An antibody Fv against a PqqD family chaperone

The target is the lasso peptide biosynthesis PqqD family chaperone of Micromonospora ureilytica.

Target sequence: MTLSLRRDVVLNEVDDGLVLLDERTGRYWHLNGTAEQMLRELLAGHSPAETAHRLTAVPANDAPVDDEFRNRVTADVQAFVDGLVRAKLVTT

Starting Fv, numbered sequentially along each chain: VH: EVQLVESGGGLVQPGGSLRLSCATSGFTSSLDEDSWVRQAPGKGLVWIGEVLSGNALYNYTPSLKDQFTISRDNAKNTLYLQMNSLRAEDTAVYYCTREVIIERDGEEELIFYWGQGTLVTVSS VL: DIQMTQSPSSLSASVGDRVTITCRASQDVEDDLNWYQQKPGKAPKLLIYYADKLASGVPSRFSGSGSGTDFTFTISSLQPEDIATYYCQQGLLGSRTFGQGTKLEIK

Folding the sequences together gives this model.
């Protein structure tokens, strides 16, 4: 799956995050911090599974990230993609 | 079946803040849209804003964005509206809504769920 | 911002009458136009979506038509329980703007 912004959608970096402006409708969408990271990875060409792996690859402590947690994060990334498609912000 | 129950309304003084909650139950989907809508006494409906993808994407009526913040706690299935710097004109019944899209026979069917509303009164 | 203007603001009609309410958008909203019914003291209820599609469980006397900027909502034969305020709402542009409402009363 290759994800790209629709031609009328502009990505703007603001003080503490990303905003997607839909120039056709005049709507703007604010992304929370996790959504910002997901979008950057997806636009760079990573799949939902690859994005989830990159989001969970932080060596925070001795507790390893298991496959069940990564599967849940992958589902979250896919739901985010579904929301972007529903909002007509991206093409796949 | 989806049910929405608002809470947290009441009397607040001008300049005050209040957080409304909307507890949701029933089946949900990542495609559902959650919104807040208000209605001042004797007046029409005013859309405040929405969240998509659980808690990822937010859109607001521009004139209300600086005063209102929408958030969602997916673990608690609860939508929130944080209201700040409240004024008398913010007195209204506040509704939460959920828009659900169901595909049937290749066509989309749209279902809107509304809570019963919670009254916020801004008065000295 | 998109302005949604309903006409008339209020009307009275007799049981059995055909009732027509119009909604005009300040910009093209395609077919993304909903109609809601709100009875006193109650939350709104969706009647029509995508301009002309009847919501589940809504009586067939209700209908909608139009596209672009001009939309019409019709009750083919007014019933006593149809006393309510009716709102249109566009969902395509900017915020999801409601019209100002049309109050319907029985003569």
């Amino acid at each position: 799956m290759t994800l790209s912004l629709r031609r009328d959608v502009v990505l703007n970096e603001v003080d503490d995050g990303l905003v997607l402006l839909d120039e056709r409708t005049g709507r703007y969408w604010h992304l929370n911090g996790t959504a910002e990271q997901m979008l950057r990875e997806l636009l760079a060409g990573h799949s939902p599974a690859e994005t989830a792996h990159r989001l969970t690859a932080v060596p925070a402590n001795d507790a390893p990230v298991d496959d069940e947690f990564r599967n849940r994060v992958t589902a979250d990334v896919q739901a985010f993609v579904d929301g972007l498609v529903r909002a007509k912000l991206v093409t796949t | 079946e989806v049910q929405l129950v608002e809470s947290g309304g009441g009397l607040v003084q001008p300049g005050g803040s209040l957080r409304l909650s909307c507890a949701t139950s029933g089946f949900t989907s990542s495609l559902d849209e959650d919104s807040w809508v208000r209605q001042a006494p004797g007046k029409g409906l005013v859309w405040i804003g929405e969240v998509l993808s659980g808690n990822a994407l937010y859109n607001y009526t521009p004139s209300l964005k600086d005063q209102f913040t929408i958030s969602r706690d997916n673990a608690k299935n609860t939508l929130y509206l944080q209201m700040n710097s409240l004024r008398a004109e913010d007195t209204a019944v506040y509704y939460c809504t959920r828009e659900v899209i169901i595909e049937r026979d290749g066509e989309e069917e749209l279902i809107f769920y509304w809570g019963q509303g919670t009254l916020v009164t801004v008065s000295s | 911002d998109i302005q949604m203007t309903q006409s008339p603001s209020s009307l009275s009609a007799s049981v059995g009458d055909r009732v027509t309410i119009t909604c005009r958008a300040s910009q093209d909203v395609e077919d993304d136009l909903n109609w809601y019914q709100q009875k006193p003291g109650k939350a709104p209820k969706l009647l029509i979506y995508y301009a002309d599609k009847l919501a589940s469980g809504v009586p067939s006397r209700f209908s909608g038509s139009g596209s672009g900027t001009d939309f019409t909502f019709t009750i083919s034969s007014l019933q006593p329980e149809d006393i309510a305020t009716y709102y249109c709402q566009q969902g395509l542009l900017g915020s999801r703007t409601f019209g100002q409402g049309t109050k319907l009363e029985i003569k």

All structures and binding effects described here are computed predictions, not measurements.

The first candidate carries H:S53R (H: and L: mark the binder's heavy and light chains; target residues have no prefix). H:Ser53, in CDR-H2, grazes Ala79, Phe80 and Gly83 on a target helix. The variant behaves in the model as a compromised binder. The arginine rests against Ala79, but may be too large for a position so near the helix. The starting design remains the parent, the best design so far.

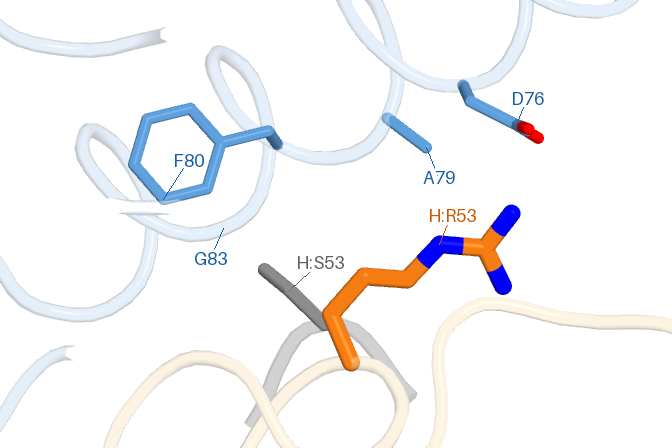
H:S53R, with the old side chain in gray, the new one in orange and target residues Asp76, Ala79, Phe80 and Gly83 in blue. Each close-up shows one of several predicted models, with close polar atoms joined by dashes; a bond that most other predictions lack is treated as absent in the text.

H:Y58W enlarges a CDR-H2 residue whose backbone hydrogen bonds to that of His30, on a target strand. The prediction is reduced binding. Tryptophan keeps the bond and lies against His30, but framework residue H:Lys65 loses His30, H:Leu57 loses Leu31, and L:Gly91 loses its bond to Arg27. The larger ring seems to gain its contact at the expense of others.

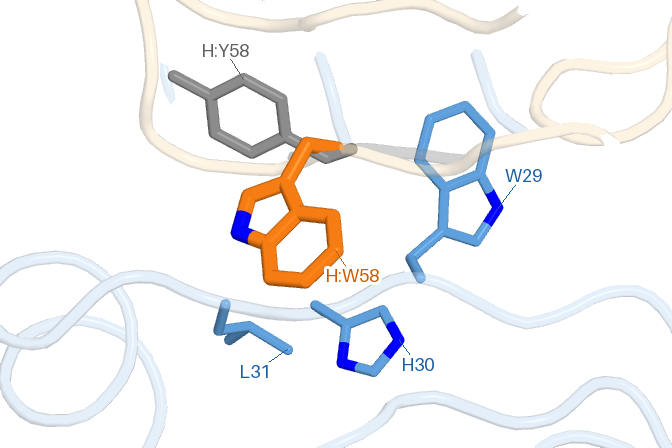
H:Y58W beside target Trp29, His30 and Leu31.

H:L31W + L:L92D + L:G94D alters both chains. In CDR-H1, H:Leu31 touches Asp82 and Arg86, its backbone bonding to the latter. In CDR-L3, L:Leu92 skims Arg24, Thr25 and Arg27, while the L:Gly94 backbone bonds to Thr25 and Arg27. Relative to the parent, this is predicted to be a far poorer binder. No reliable complex emerges, so contacts cannot explain the loss.

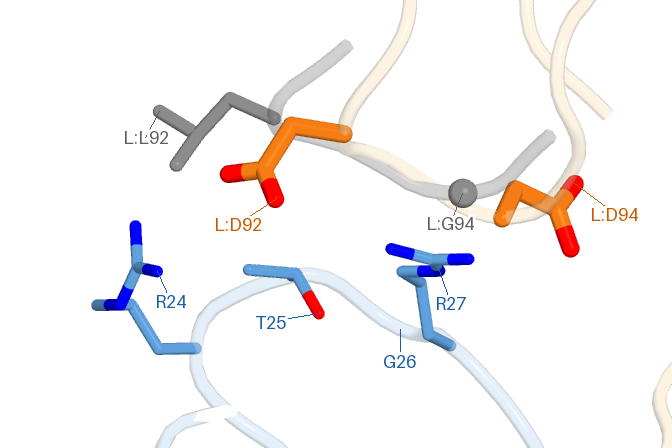
L:G94D and L:L92D near target Arg24, Thr25, Gly26 and Arg27.

H:E33D + H:A56V + H:Y58W combines the tryptophan with changes to H:Glu33 of CDR-H1, which forms a salt bridge with Arg86, and H:Ala56 of CDR-H2, which touches Phe80 and pairs with the Asn32 backbone. Swapped into the parent, the set impairs modelled binding. The shorter aspartate scarcely reaches Arg86. Valine meets Ala35 and Phe80, and tryptophan meets His30 and Asn32, but the backbone bonds from H:55 and H:56 to Asn32 disappear. Added packing apparently cannot offset the lost polar contacts.

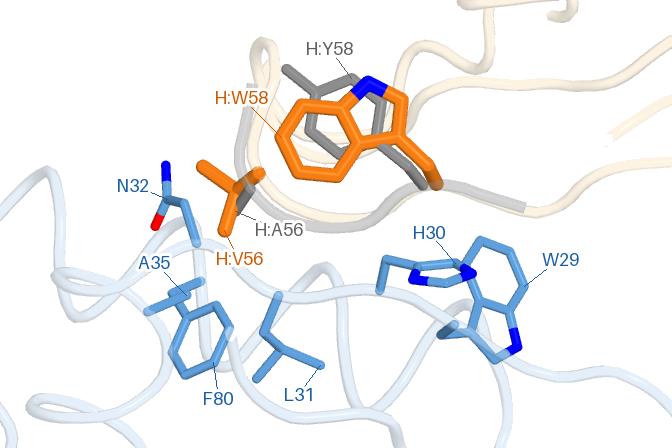
H:A56V and H:Y58W with target His30, Asn32, Ala35 and Phe80.

H:N59F replaces a CDR-H2 asparagine that lies against Trp29. Under this substitution, predicted affinity goes down. Phenylalanine spreads across Arg27, Tyr28 and Trp29, so lack of contact is not the explanation. A polar amide may suit this strand better than a ring without hydrogen bonding groups.

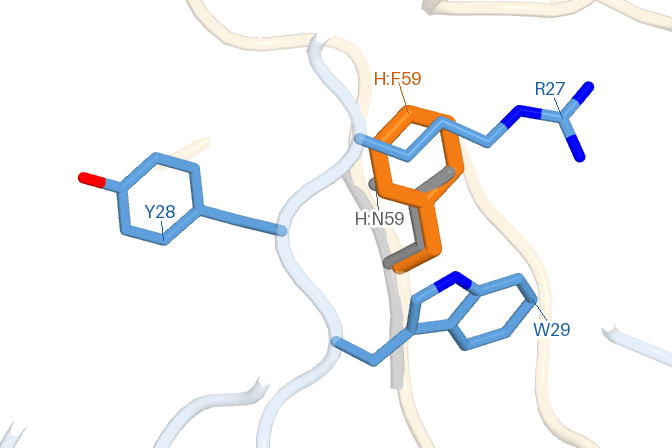
H:N59F beside target Arg27, Tyr28 and Trp29.

In H:S30D + H:L52F + H:L57Y, the original CDR-H1 serine just reaches Ala79. Both CDR-H2 leucines touch Trp29, and H:Leu57 also nestles among Leu31, Phe80 and Leu84. Against the parent, the candidate is expected to lose heavily on binding. It cannot be placed on the target with confidence. Aromatic rings might overfill the hydrophobic patch, but no substitution is tested alone.

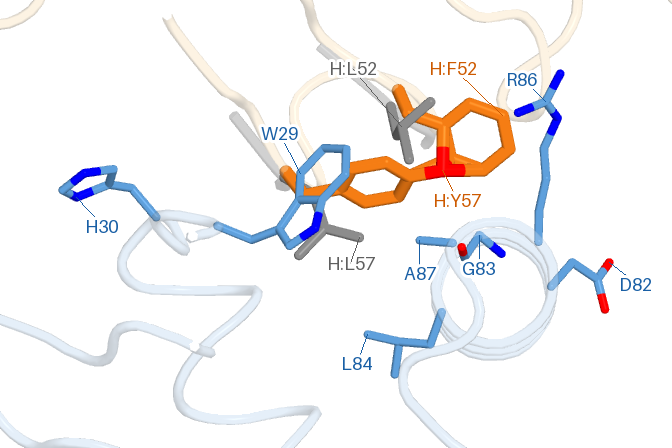
H:L57Y and H:L52F, laid onto the parent's pose, with target Trp29, Gly83, Leu84, Arg86 and Ala87.

L:L93R changes a CDR-L3 leucine that rests on Thr25, in a target loop. The variant behaves as an improved binder in the prediction and becomes the parent. Arginine retains the Thr25 contact and hydrogen bonds to the Arg24 backbone. Elsewhere, H:Asn59 and H:Tyr60 gain bonds to Tyr28, and H:Leu52 reaches Gly83. Arginine probably suits this loop because its aliphatic stem can pack while its tip donates a hydrogen bond.

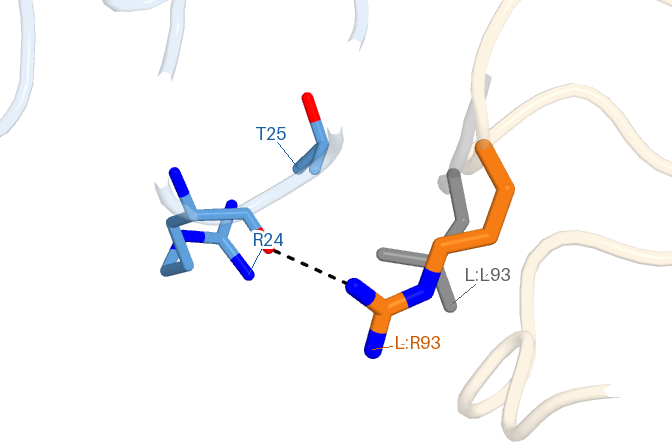
L:L93R with target Arg24 and Thr25.

H:I101L exchanges a CDR-H3 isoleucine, which leans on Arg86, for its isomer. The predicted effect on binding is negligible, and the parent stays. Leucine also leans on Arg86, although H:Leu31 stops doing so. The exact branching here appears to matter little.

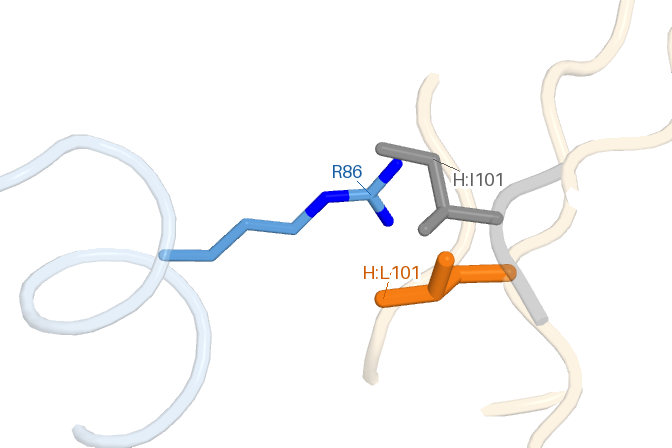
H:I101L next to target Arg86.

H:S53N + H:Y58L + H:I101Y replaces residues that, in this parent, contact Phe80, the His30 backbone and Arg86, respectively. Together the substitutions make the Fv a much poorer predicted binder. Each new residue keeps the corresponding contact, but H:Asn59 loses its bond to Tyr28 and H:Lys65 its salt bridge with Asp16. These indirect losses may contribute, though they do not clearly account for so large a drop.

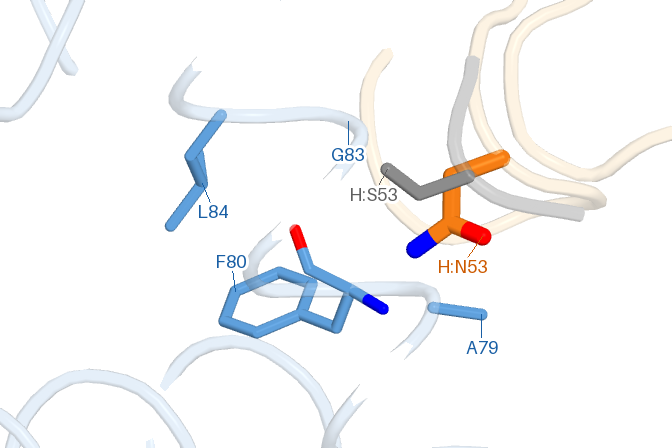
H:S53N beside target Ala79, Phe80, Gly83 and Leu84.

H:E33A + L:G94T removes the glutamate that pairs with Arg86 and the glycine whose backbone bonds to Thr25 and Arg27. Introduced into the parent, the pair boosts computed binding, and both substitutions are carried forward. Alanine hardly touches Arg86, and threonine keeps only the Thr25 bond, so the contacts do not explain the gain. Possibly the glutamate costs more to strip of water than its salt bridge repays, or threonine steadies the loop.

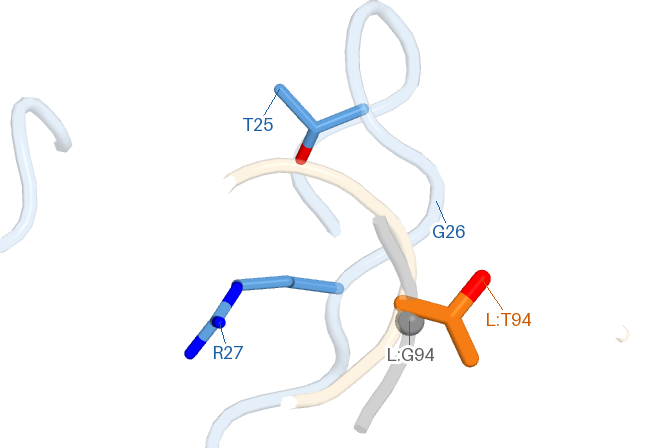
L:G94T with target Thr25, Gly26 and Arg27.

H:A56L + H:Y58S + L:T94G changes residues that pair with the target backbone at Asn32, His30 and Thr25, respectively; the alanine also touches Phe80. Under these substitutions, predicted affinity holds about steady, and the parent is retained. All those pairings survive. Leucine extends to Thr34, Ala35 and Met38, glycine recovers its Arg27 bond, H:Leu52 meets Arg86, and H:Ser53 bonds to Ala79. The added contacts bring no net benefit, perhaps because opposing effects cancel.

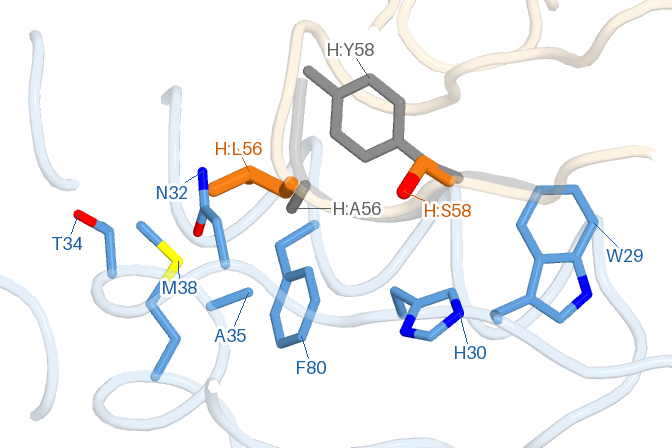
H:A56L and H:Y58S among target His30, Asn32, Thr34, Ala35, Met38 and Phe80.

Next comes H:S30I + H:L31H + H:E50L. In the parent, H:Ser30 touches Ala79 and hydrogen bonds to Asp82, the H:Leu31 backbone bonds to Arg86, and H:Glu50 of CDR-H2 lies on Trp29 while forming a salt bridge with Arg27. The candidate is predicted to lose on binding by a wide margin. Histidine preserves the backbone bond and leucine the Trp29 contact, but isoleucine finds no stable partner. Losing the polar links to Asp82 and Arg27 is a plausible cause.

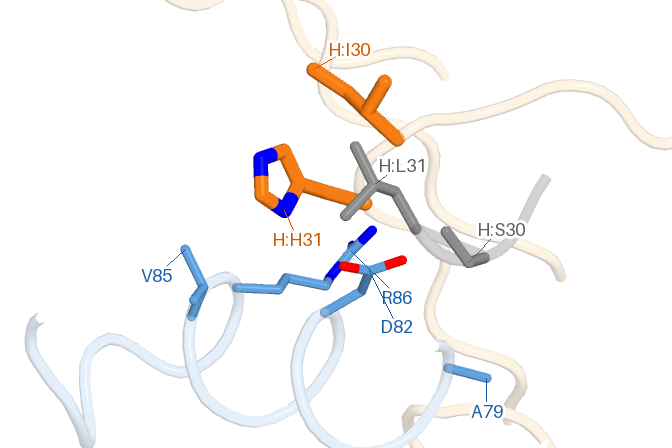
H:L31H and H:S30I near target Ala79, Asp82, Val85 and Arg86.

H:I101T puts a smaller, polar residue in place of the isoleucine against Arg86. The variant behaves in the model as roughly equivalent to the parent and is not adopted. Threonine only brushes Arg86, while H:Ser53 gains a bond to the Ala79 backbone. Close packing at H:101 therefore seems dispensable.

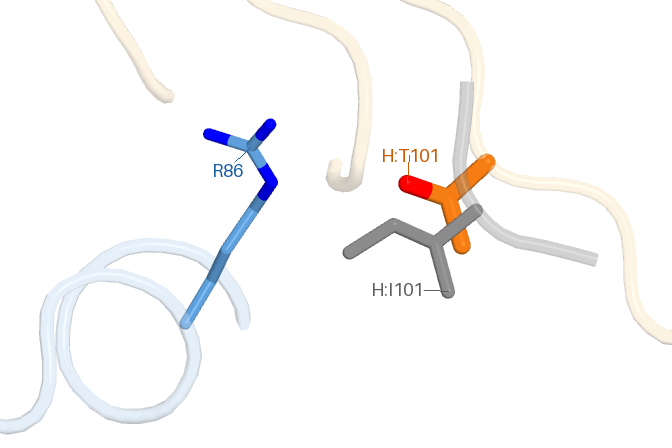
H:I101T next to target Arg86.

H:E50D + H:G54H + H:Y58A lies wholly within CDR-H2. The original glutamate engages Arg27 and Trp29, the glycine grazes Ala79 and Phe80, and the tyrosine pairs with the His30 backbone. The prediction is sharply reduced binding. With no dependable bound arrangement, the cause is uncertain: aspartate might fall short of Arg27, or histidine might crowd the helix.

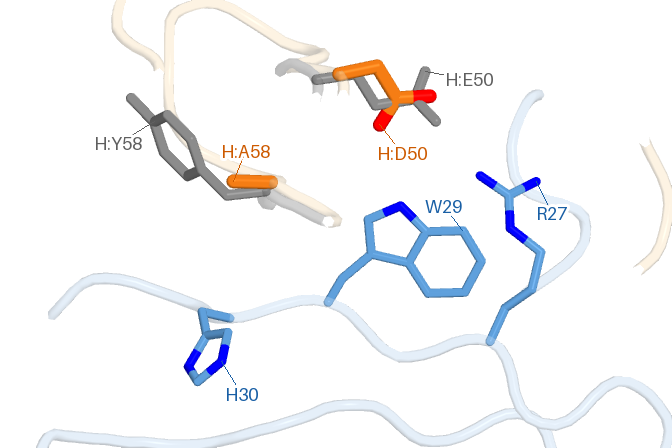
H:Y58A and H:E50D with target Arg27, Trp29 and His30.

L:L92F + L:R96I alters CDR-L3, where L:Leu92 touches Thr25 and bonds through its backbone to Arg27, and L:Arg96 sits near the like charges of Arg27 and Arg86. Relative to the parent, the pair gives a poorer predicted binder. Phenylalanine keeps the Thr25 contact without the Arg27 bond, isoleucine scarcely meets Arg27, and L:Arg93 no longer rests on Thr25. Any relief of repulsion seems outweighed by a looser fit to the target loop.

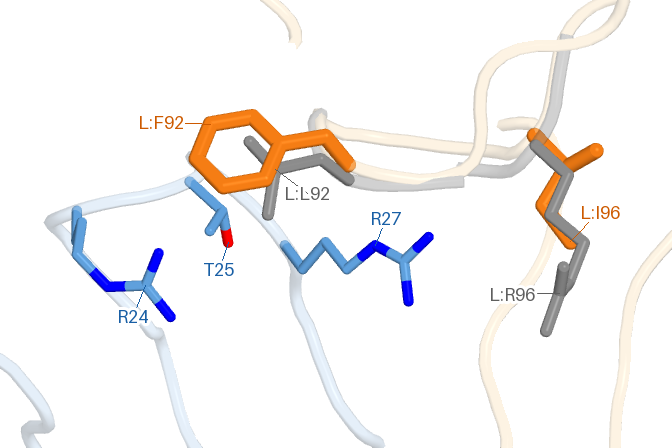
L:L92F and L:R96I near target Arg24, Thr25 and Arg27.

L:G91Y places a ring at a CDR-L3 glycine whose backbone bonds to Arg27. Swapped into the parent, it severely impairs predicted binding. That bond persists and L:Thr94 reaches Tyr28, but the salt bridge from H:Glu50 to Arg27 breaks, and L:Arg93 shifts its bond from Arg24 to Thr25. The bulk probably disturbs the polar network around Arg27.

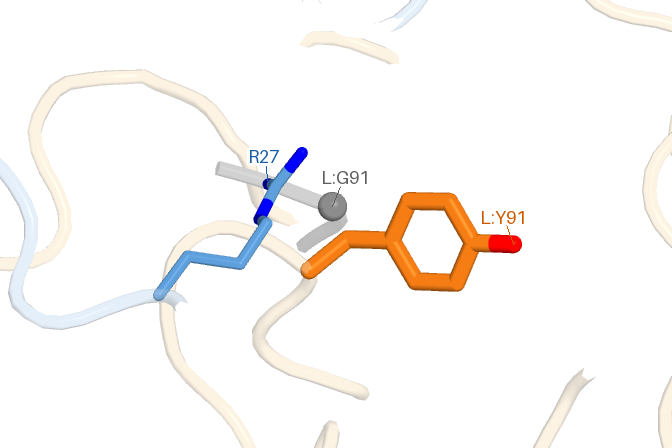
L:G91Y beside target Arg27.

H:A33E + L:S95L restores the CDR-H1 glutamate and replaces a CDR-L3 serine. The outgoing residues make only glancing contact, with Arg86 and Arg27 respectively. Under this pair, computed affinity falls. Glutamate now bridges to Arg27 rather than Arg86, and leucine has no lasting contact. H:Tyr58 and H:Asn59 gain strand contacts, while H:Lys65 leaves His30. The result is consistent with a preference for alanine at H:33, but the leucine could equally be responsible.

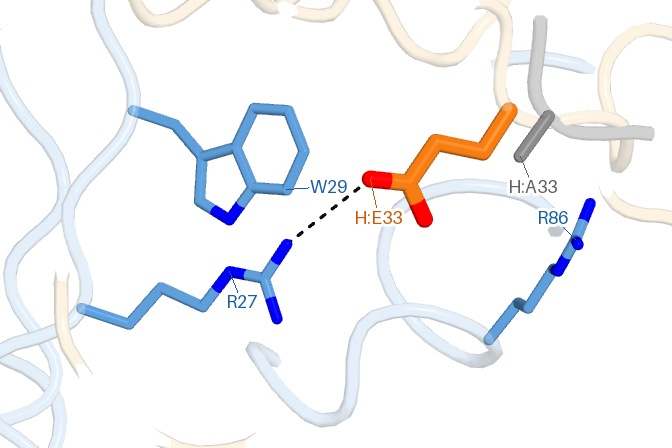
H:A33E with target Arg27, Trp29 and Arg86.

H:S53G + H:A56L + H:Y58S trims a serine that skims Ala79 and Gly83, and again replaces the alanine at Asn32 and Phe80 and the tyrosine at His30. Against the parent, the candidate is predicted to win on binding, and all three substitutions are kept. The backbone pairings hold, leucine covers Ala35, Met38 and Phe80, and H:Ser58 hydrogen bonds to Asn32. H:Leu52 gains Arg86, while H:Leu57 loses Leu31. Glycine, only lightly touching the helix, may let the loop settle. However, the earlier candidate with H:A56L + H:Y58S also carried L:T94G, so the glycine's contribution is not isolated.

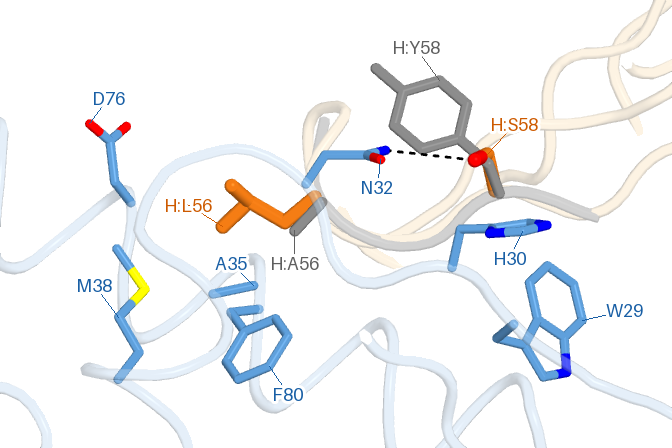
H:A56L and H:Y58S among target His30, Asn32, Ala35, Met38 and Phe80.

The best design overall thus carries H:E33A + H:S53G + H:A56L + H:Y58S + L:L93R + L:G94T. It is predicted to bind far better than the starting Fv, with a confidently modelled interface.

Final sequence: VH: EVQLVESGGGLVQPGGSLRLSCATSGFTSSLDADSWVRQAPGKGLVWIGEVLGGNLLSNYTPSLKDQFTISRDNAKNTLYLQMNSLRAEDTAVYYCTREVIIERDGEEELIFYWGQGTLVTVSS VL: DIQMTQSPSSLSASVGDRVTITCRASQDVEDDLNWYQQKPGKAPKLLIYYADKLASGVPSRFSGSGSGTDFTFTISSLQPEDIATYYCQQGLRTSRTFGQGTKLEIK

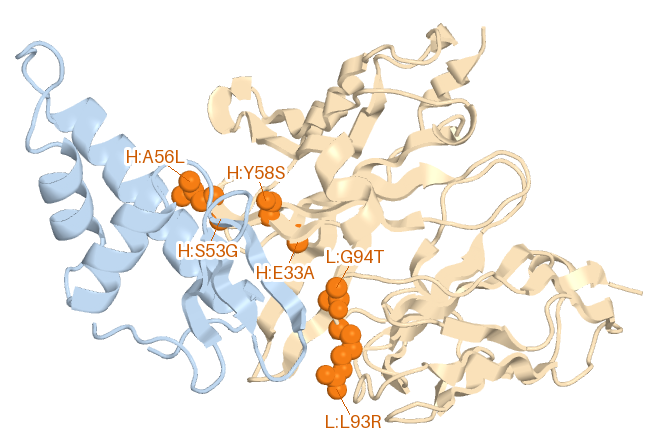
The final complex, with the target in pale blue, the binder in pale orange and side chains that differ from the start as orange spheres.

The predictions favor a binder whose CDR-H2 pairs with the target backbone at His30 and Asn32 and presents aliphatic side chains to the adjoining hydrophobic surface. H:Leu52 and H:Leu57 cover Trp29 and the helix from Phe80 to Ala87, while H:Leu56 reaches Ala35 and Met38. They are best accompanied by small or polar residues: glycine at H:53 and serine at H:58, favored as a set with H:Leu56, and asparagine at H:59 to bond with Tyr28.

Around this core, the favored design gives the target's charges polar partners: H:Glu50 for Arg27, H:Glu99 for Arg86, L:Glu30 for Arg24, H:Lys65 for Asp16 and H:Ser30 for Asp82. In CDR-L3, the predictions prefer glycine at L:91 and an arginine at L:93 that can both pack and hydrogen bond. Alanine at H:33 and threonine at L:94 are favored as a pair, and H:101 tolerates isoleucine, leucine or threonine.

The predictions argue against arginine at H:53, tryptophan at H:58, phenylalanine at H:59 and especially tyrosine at L:91, and against combinations that remove the polar partners of Arg27 and Asp82. On this target, a larger side chain or an extra contact is no assurance of better predicted binding, particularly when it disturbs the hydrogen bonds and salt bridges nearby.